Student: How does a binder grip a site where leucines and aromatic rings lie among arginines and lysines, so that it must cover greasy surface while accommodating charge?

The target is a DUF3887 domain-containing protein from Paenibacillus: MYRRATLGALLSMMLLVSACTAKEEPRSEGTALGEQMDYSKSGANRTMNAYEESMVEAVNKNRFSLVEGLLDPDGPLYRQQESLVRRLSSKNIKEKLIRYQIMNIQKMNGNYKFYIIEKIGVYYPDGRVDMNEYEWIYTVTEDAGTGQTKVYSIERWV

The starting minibinder is: QSLSFSAFDGLTLEQLEELMEEARKEFGEEEAENIDFFLSDDDDDDFSDEDEAAIIRFALLQFLSRRPSSQ

Modelled complex:
Amino acid sequence: MYRRATLGALLSMMLLVSACTAKEEPRSEGTALGEQMDYSKSGANRTMNAYEESMVEAVNKNRFSLVEGLLDPDGPLYRQQESLVRRLSSKNIKEKLIRYQIMNIQKMNGNYKFYIIEKIGVYYPDGRVDMNEYEWIYTVTEDAGTGQTKVYSIERWV
Amino acid sequence: QSLSFSAFDGLTLEQLEELMEEARKEFGEEEAENIDFFLSDDDDDDFSDEDEAAIIRFALLQFLSRRPSSQ
């Protein structure tokens, strides 16, 4: 039972990637899957990658400004990350982005949803190290007038 | 388009603290120590109730989104 539930979560991730292994090389569907999911050249994708690459530095240097411009000021993630940077800095907790992988990008109602696996090392001042892997959905908004994209929110994979 | 992705949106700080206390019962000992350290109040910090709520919401979200340990 427990192994099945754990494997089910991993299989869901593997099914997204396995769409590329078992039947994911479907040239007849590859166009639909790849092109509908191929937002790799979008401004949203550039913003999402910049966020992933800047957030840990913002934490470690206590400089929210390094990531502030990538966050939608009207979204819940902006305040959450601003508070988080201050809290981690005040506790002298450091982070290391070990890796991240964008597993899927969907466009829904004018916004982009990024399905990302992140592995983060968390370093405590007493020398403890905690290695965590997370499955996230990030929402990236796009301003209709300017085309600017901002990371808006984060939620759990379901 | 308003996208509501916060399972804990609209909860007061007190309600979030109660949820964290319940969630804490599911932590391993080391995880509980790490979370307690992260959430502990410091006398010299200028964190508003709104800031504390945001931090607790994120901690809860991380707990729910963390992949189970395979060790």

Tutor: We can follow that through mutations of the binder. All structures here, and all verdicts on whether binding rises, falls or holds, are computed rather than measured.

Student: What does F58W do? The binder's Phe58 rests against target Gln80 and Leu84.

Tutor: It scores far below the start, with no reliable pose. The larger ring may not fit this arrangement.

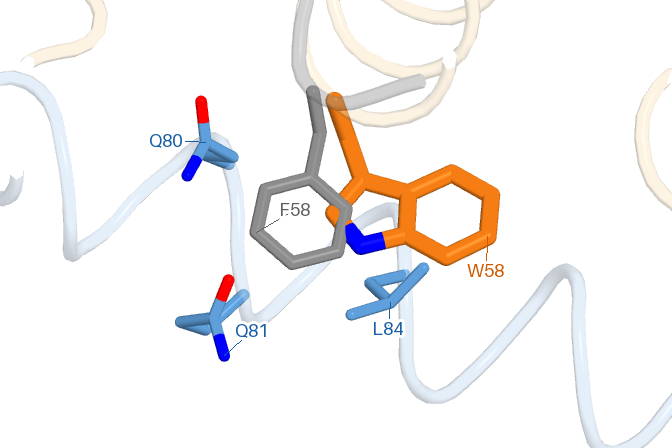
F58W overlaid on the earlier pose, with the old side chain gray, the new one orange, and target Gln80, Gln81 and Leu84 blue. Each close-up shows one of several predicted models, with close polar atoms joined by dashes; some don't hold up in repeat predictions, and the text doesn't count them.

Student: And L11Y, L61F and R67L together? Binder Leu11 has no stable partner, Leu61 touches target Trp136 and residues 154 to 156, and Arg67 pairs with target Glu133 and Glu135.

Tutor: Predicted binding is weaker. The pose shifts, Phe61 keeps the same partners, and Leu67 meets target Leu7 instead. Losing the salt bridges is a plausible cause, though no mutation is isolated.

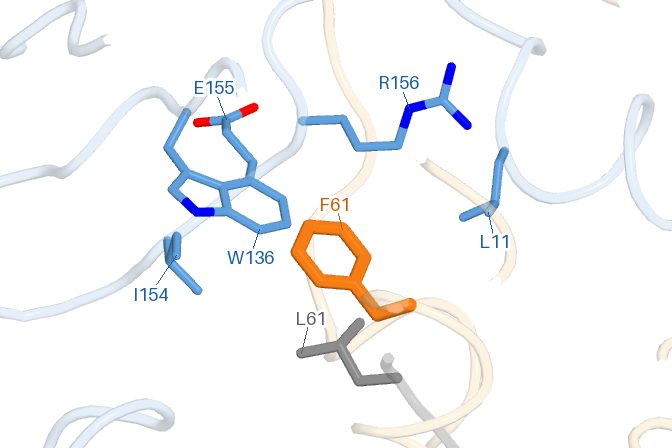
L61F beside target Leu11, Trp136, Ile154, Glu155 and Arg156.

Student: What about Q15E with F37Y? Gln15 makes no lasting contact, while Phe37 lies against target Lys91, Ile93, Tyr124 and Pro125.

Tutor: This variant scores above the start and becomes the current lead. Tyr37 keeps that packing and hydrogen-bonds to Lys91's backbone. The pose shifts, and binder Leu3 pairs backbones with target Arg156. The added hydroxyl may help, but Glu15 could contribute too.

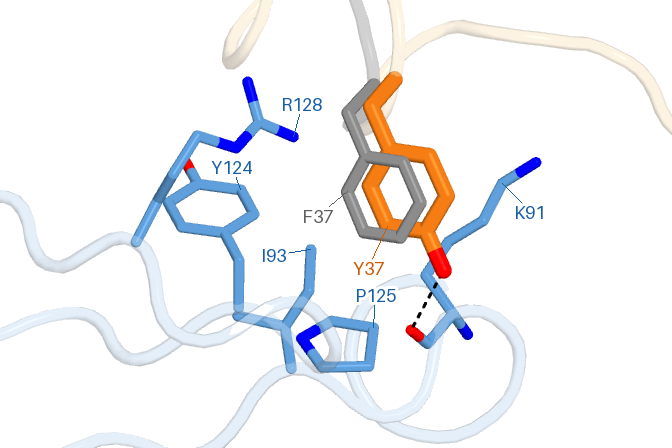
F37Y near target Lys91, Ile93, Tyr124 and Pro125, with the old binder overlaid on the new pose.

Student: Binder Glu52 forms a salt bridge with target Arg87. How does E52W fare?

Tutor: It scores below the current lead. Tryptophan lies against Arg87, but that packing apparently cannot replace the charge pair.

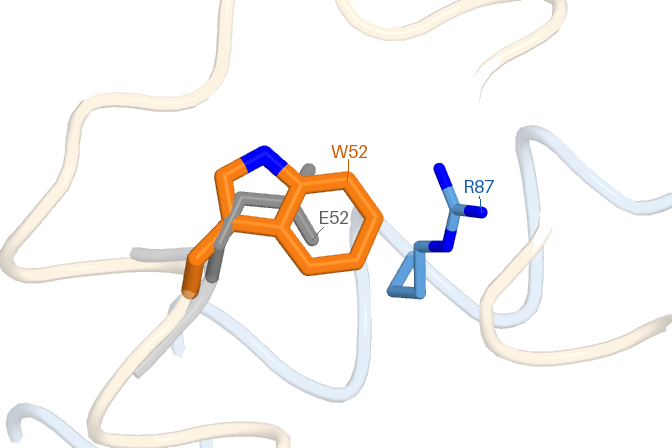
E52W beside target Arg87.

Student: F63Q changes a third-helix residue with no regular target contact. What happens?

Tutor: Predicted binding is much weaker, and no dependable pose emerges. Contacts don't explain it; perhaps a nonpolar side chain here supports the binder's fold.

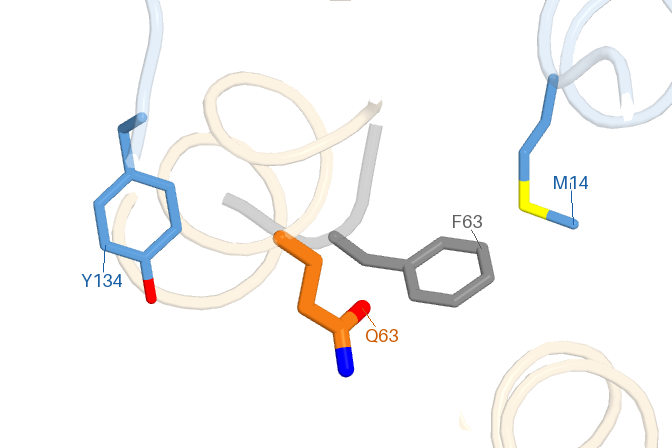
F63Q overlaid on the earlier pose, near target Met14 and Tyr134.

Student: And D46A, in the loop where Asp46 makes a backbone hydrogen bond with target Arg86?

Tutor: It scores about level and is not kept. The pose shifts and alanine only grazes Arg86, suggesting that bond is dispensable.

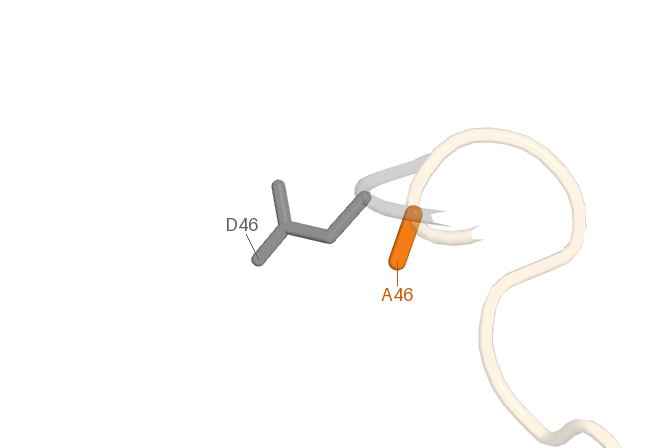
D46A, with no target residue close enough to be drawn.

Student: Binder Ser40 hydrogen-bonds to target Lys91, partly through backbone. What does S40P do?

Tutor: The variant falls far below the current lead and cannot be placed with confidence. Proline has neither a hydroxyl nor an amide hydrogen, and it restricts the backbone, so it may disrupt both the bonding and the loop's shape.

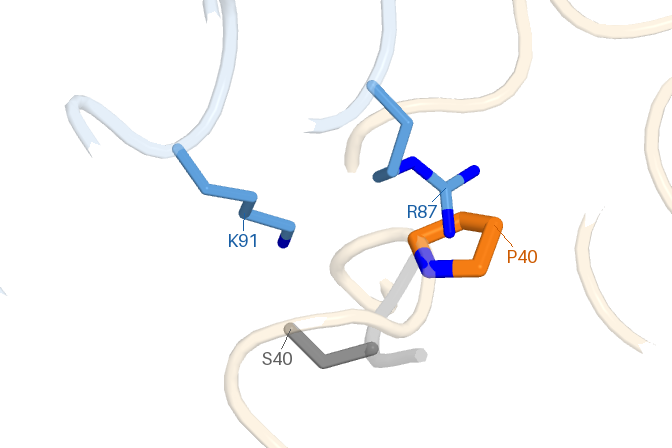
S40P overlaid on the earlier pose, near target Arg87 and Lys91.

Student: What about R57K, where the arginine has no consistent target partner?

Tutor: Predicted binding is essentially unchanged, so Arg57 stays. Lysine finds no partner either, and preserves the charge.

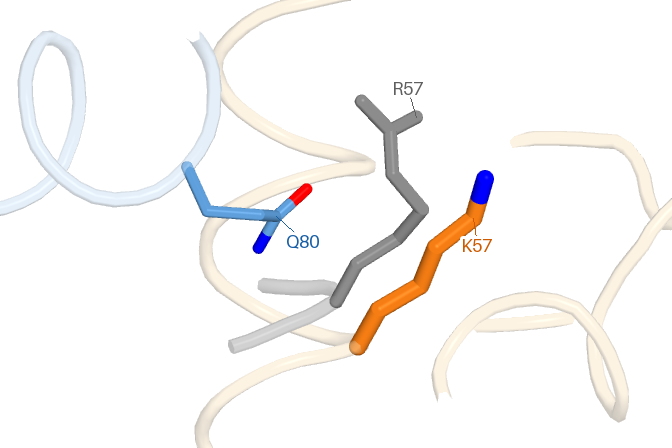
R57K near target Gln80.

Student: Suppose F58W is made on the current lead, where Phe58 still touches target Gln80 and Leu84?

Tutor: Here predicted binding is stronger, and the mutation is kept. Trp58 packs against target Gln81 and Leu84, while binder Gln62 gains a hydrogen bond to target Tyr134. The same mutation was very damaging before Q15E and F37Y, so their shifted pose may make room for the larger ring.

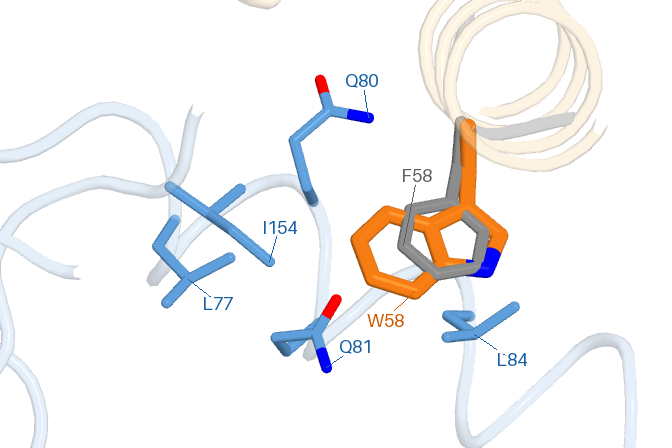
F58W among target Leu77, Gln80, Gln81, Leu84 and Ile154.

Student: In the binder's first helix, Leu19 touches target Leu7. What comes of L19R?

Tutor: It scores much the same and is left behind. Arg19 loses that contact, the pose moves, and binder Asn34 hydrogen-bonds to target Asp130, possibly offsetting the loss.

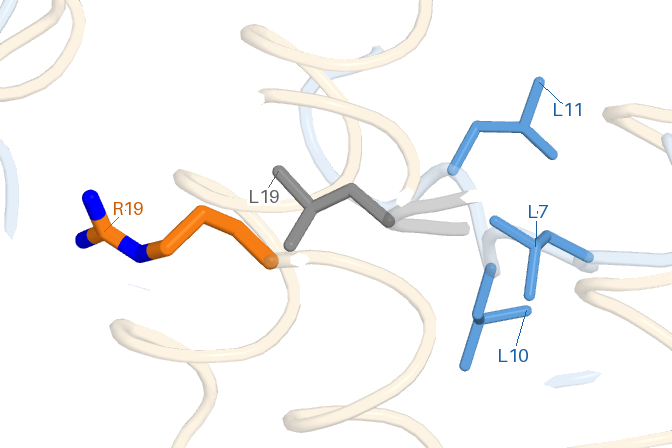
L19R near target Leu7, Leu10 and Leu11.

Student: How about F5W, E22L and F47Y? Phe5 touches target Gln80 and Ile154, Glu22 pairs with target Arg4, and Phe47 lies against target Arg86, Arg87 and Ser90.

Tutor: Together they score far below the current lead, leaving the pose uncertain. Crowding by larger rings or the loss of a salt bridge could be responsible, but these cannot be separated.

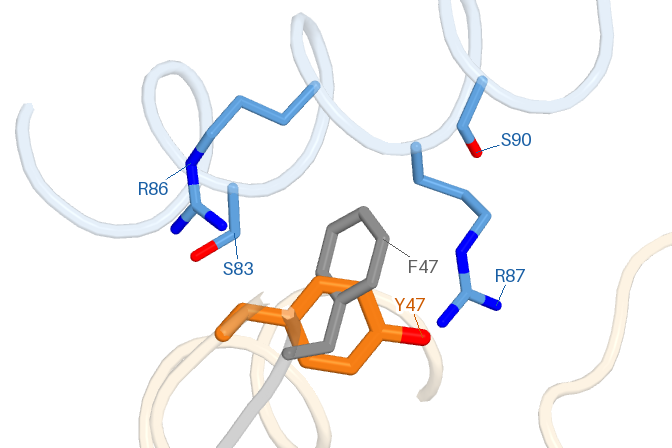
F47Y overlaid on the earlier pose, near target Ser83, Arg86, Arg87 and Ser90.

Student: And F38E with R67N? Phe38 sits among target Leu84, Arg87, Leu88 and Ile93, and Arg67 bridges to target Glu133 and Glu135.

Tutor: Predicted binding weakens sharply, without a trustworthy pose. Burying a carboxylate among nonpolar groups is costly, and asparagine cannot form salt bridges, so either mutation could hurt.

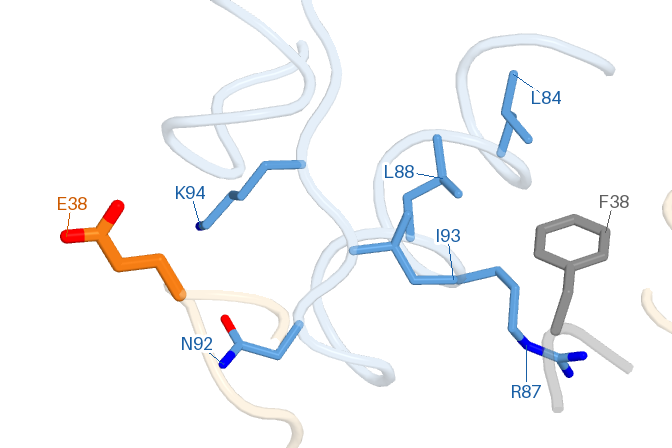
F38E overlaid on the earlier pose, near target Leu84, Arg87, Leu88 and Ile93.

Student: What does F47R do alone, replacing the ring beside target Arg86, Arg87 and Ser90?

Tutor: It scores far below the current lead, and its placement is unresolved. A ring can lie along the arginines' hydrocarbon stems, whereas another positive charge is probably repelled.

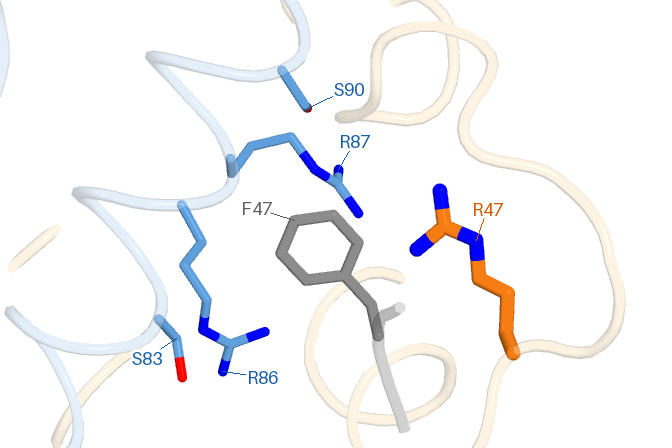
F47R overlaid on the earlier pose, near target Ser83, Arg86, Arg87 and Ser90.

Student: Binder Ala54 has only a backbone hydrogen bond with target Gln80. What about A54L?

Tutor: That scores above the current lead and replaces it. Leu54 retains the bond and packs against target Arg79, Gln80 and Ser83, probably filling space that alanine leaves open. Even polar residues offer carbon surface for packing.

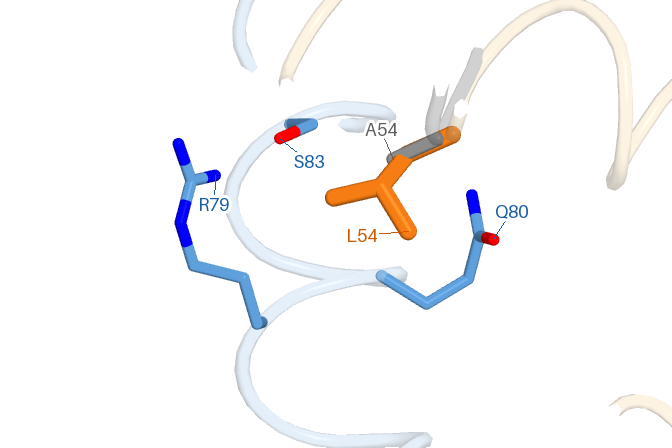
A54L beside target Arg79, Gln80 and Ser83.

Student: What happens with F5L, F63V and S69K? Phe5 contacts target Gln80 and Ile154, while the other two have no steady partners.

Tutor: Predicted binding is stronger, and all three carry forward. Leu5 also reaches target Pro76, and Lys69 hydrogen-bonds to target Asn132; either could help. Val63 stays off the target but, unlike the earlier glutamine, remains nonpolar, which may be why it is tolerated.

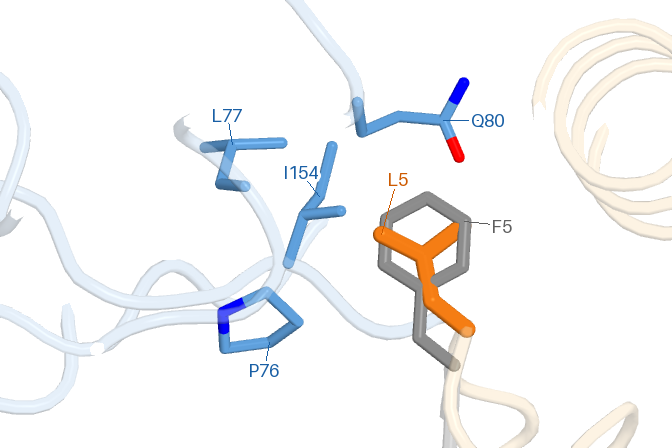
F5L among target Pro76, Leu77, Gln80 and Ile154.

Student: And A32V with D51E? Ala32 lacks a stable contact, while Asp51 pairs with target Arg79 and Arg86 and hydrogen-bonds to Ser83.

Tutor: The variant roughly ties with the current lead, which stays. Val32 finds no partner and Glu51 keeps only the Arg86 bridge, so the full network may not be essential.

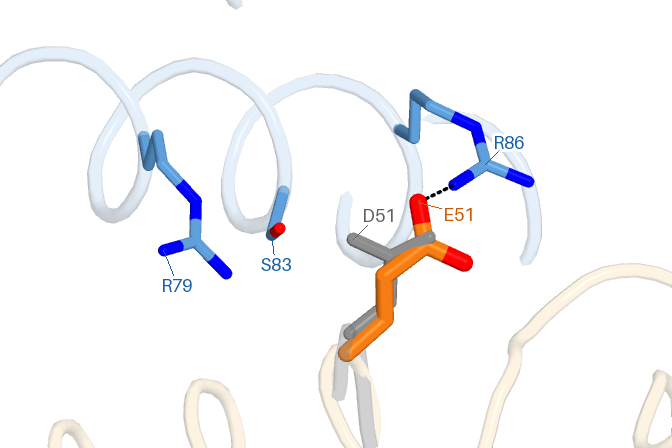
D51E beside target Arg79, Ser83 and Arg86.

Student: What about F38I with L61F? Phe38 nestles against target Leu84, Arg87, Leu88 and Ile93, and Leu61 touches target Trp136.

Tutor: The pair scores below the current lead. Ile38 touches target Ile93 and Tyr124 but loses both leucines, while Phe61 adds target Ile154, Glu155 and Arg156. Poorer filling at position 38 is plausible, though both variants containing L61F have weaker predicted binding.

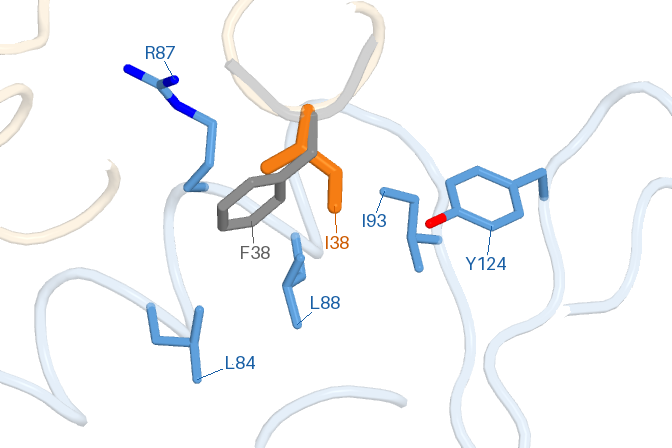
F38I among target Leu84, Arg87, Leu88, Ile93 and Tyr124.

Student: Binder Glu26, in the first helix, has no persistent target contact. How does E26Q fare?

Tutor: Predicted binding holds about steady, and the mutation is not kept. Gln26 touches target Leu15, apparently to little effect.

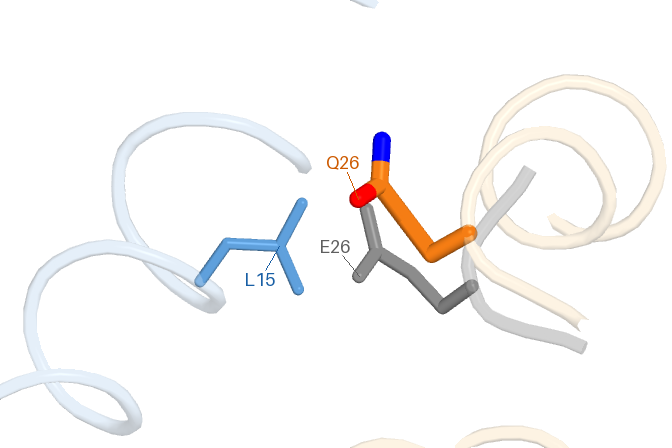
E26Q beside target Leu15.

Student: Which design is best overall?

Tutor: The one carrying F5L, Q15E, F37Y, A54L, F58W, F63V and S69K. It scores far above the start, with a confidently predicted interface: QSLSLSAFDGLTLEELEELMEEARKEFGEEEAENIDYFLSDDDDDDFSDEDEALIIRWALLQVLSRRPKSQ

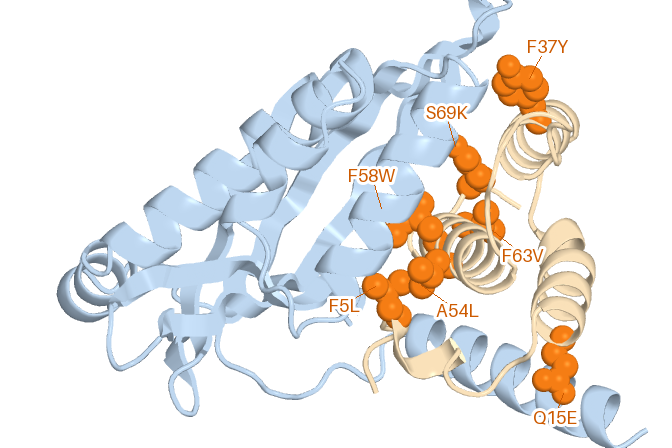
The final complex, with the target pale blue, the binder pale orange and side chains that differ from the start as orange spheres.

Student: So what does this target want from a binder?

Tutor: The predictions favor nonpolar packing along the target helix running from Pro76 to Lys91. On the binder, that means Phe38 against target Leu84 and Leu88, Phe47 along target Arg86 and Arg87, and Leu54 by target Gln80. Trp58 helps beside target Leu84, but only in a suitable background. Tyr37 and Leu5 extend this surface, although each arrives with other mutations.

Around that packing, they favor complementary polar groups: acids at binder positions 51 and 52 facing the target's arginines, Ser40 bonding to target Lys91, and Arg67 pairing with target Glu133. They argue against positive charge at binder position 47, proline at 40, glutamine at 63 and trading the acid at 52 for a bulky ring. Less certainly, because those mutations come in combinations, they discourage replacing Phe38 or Arg67.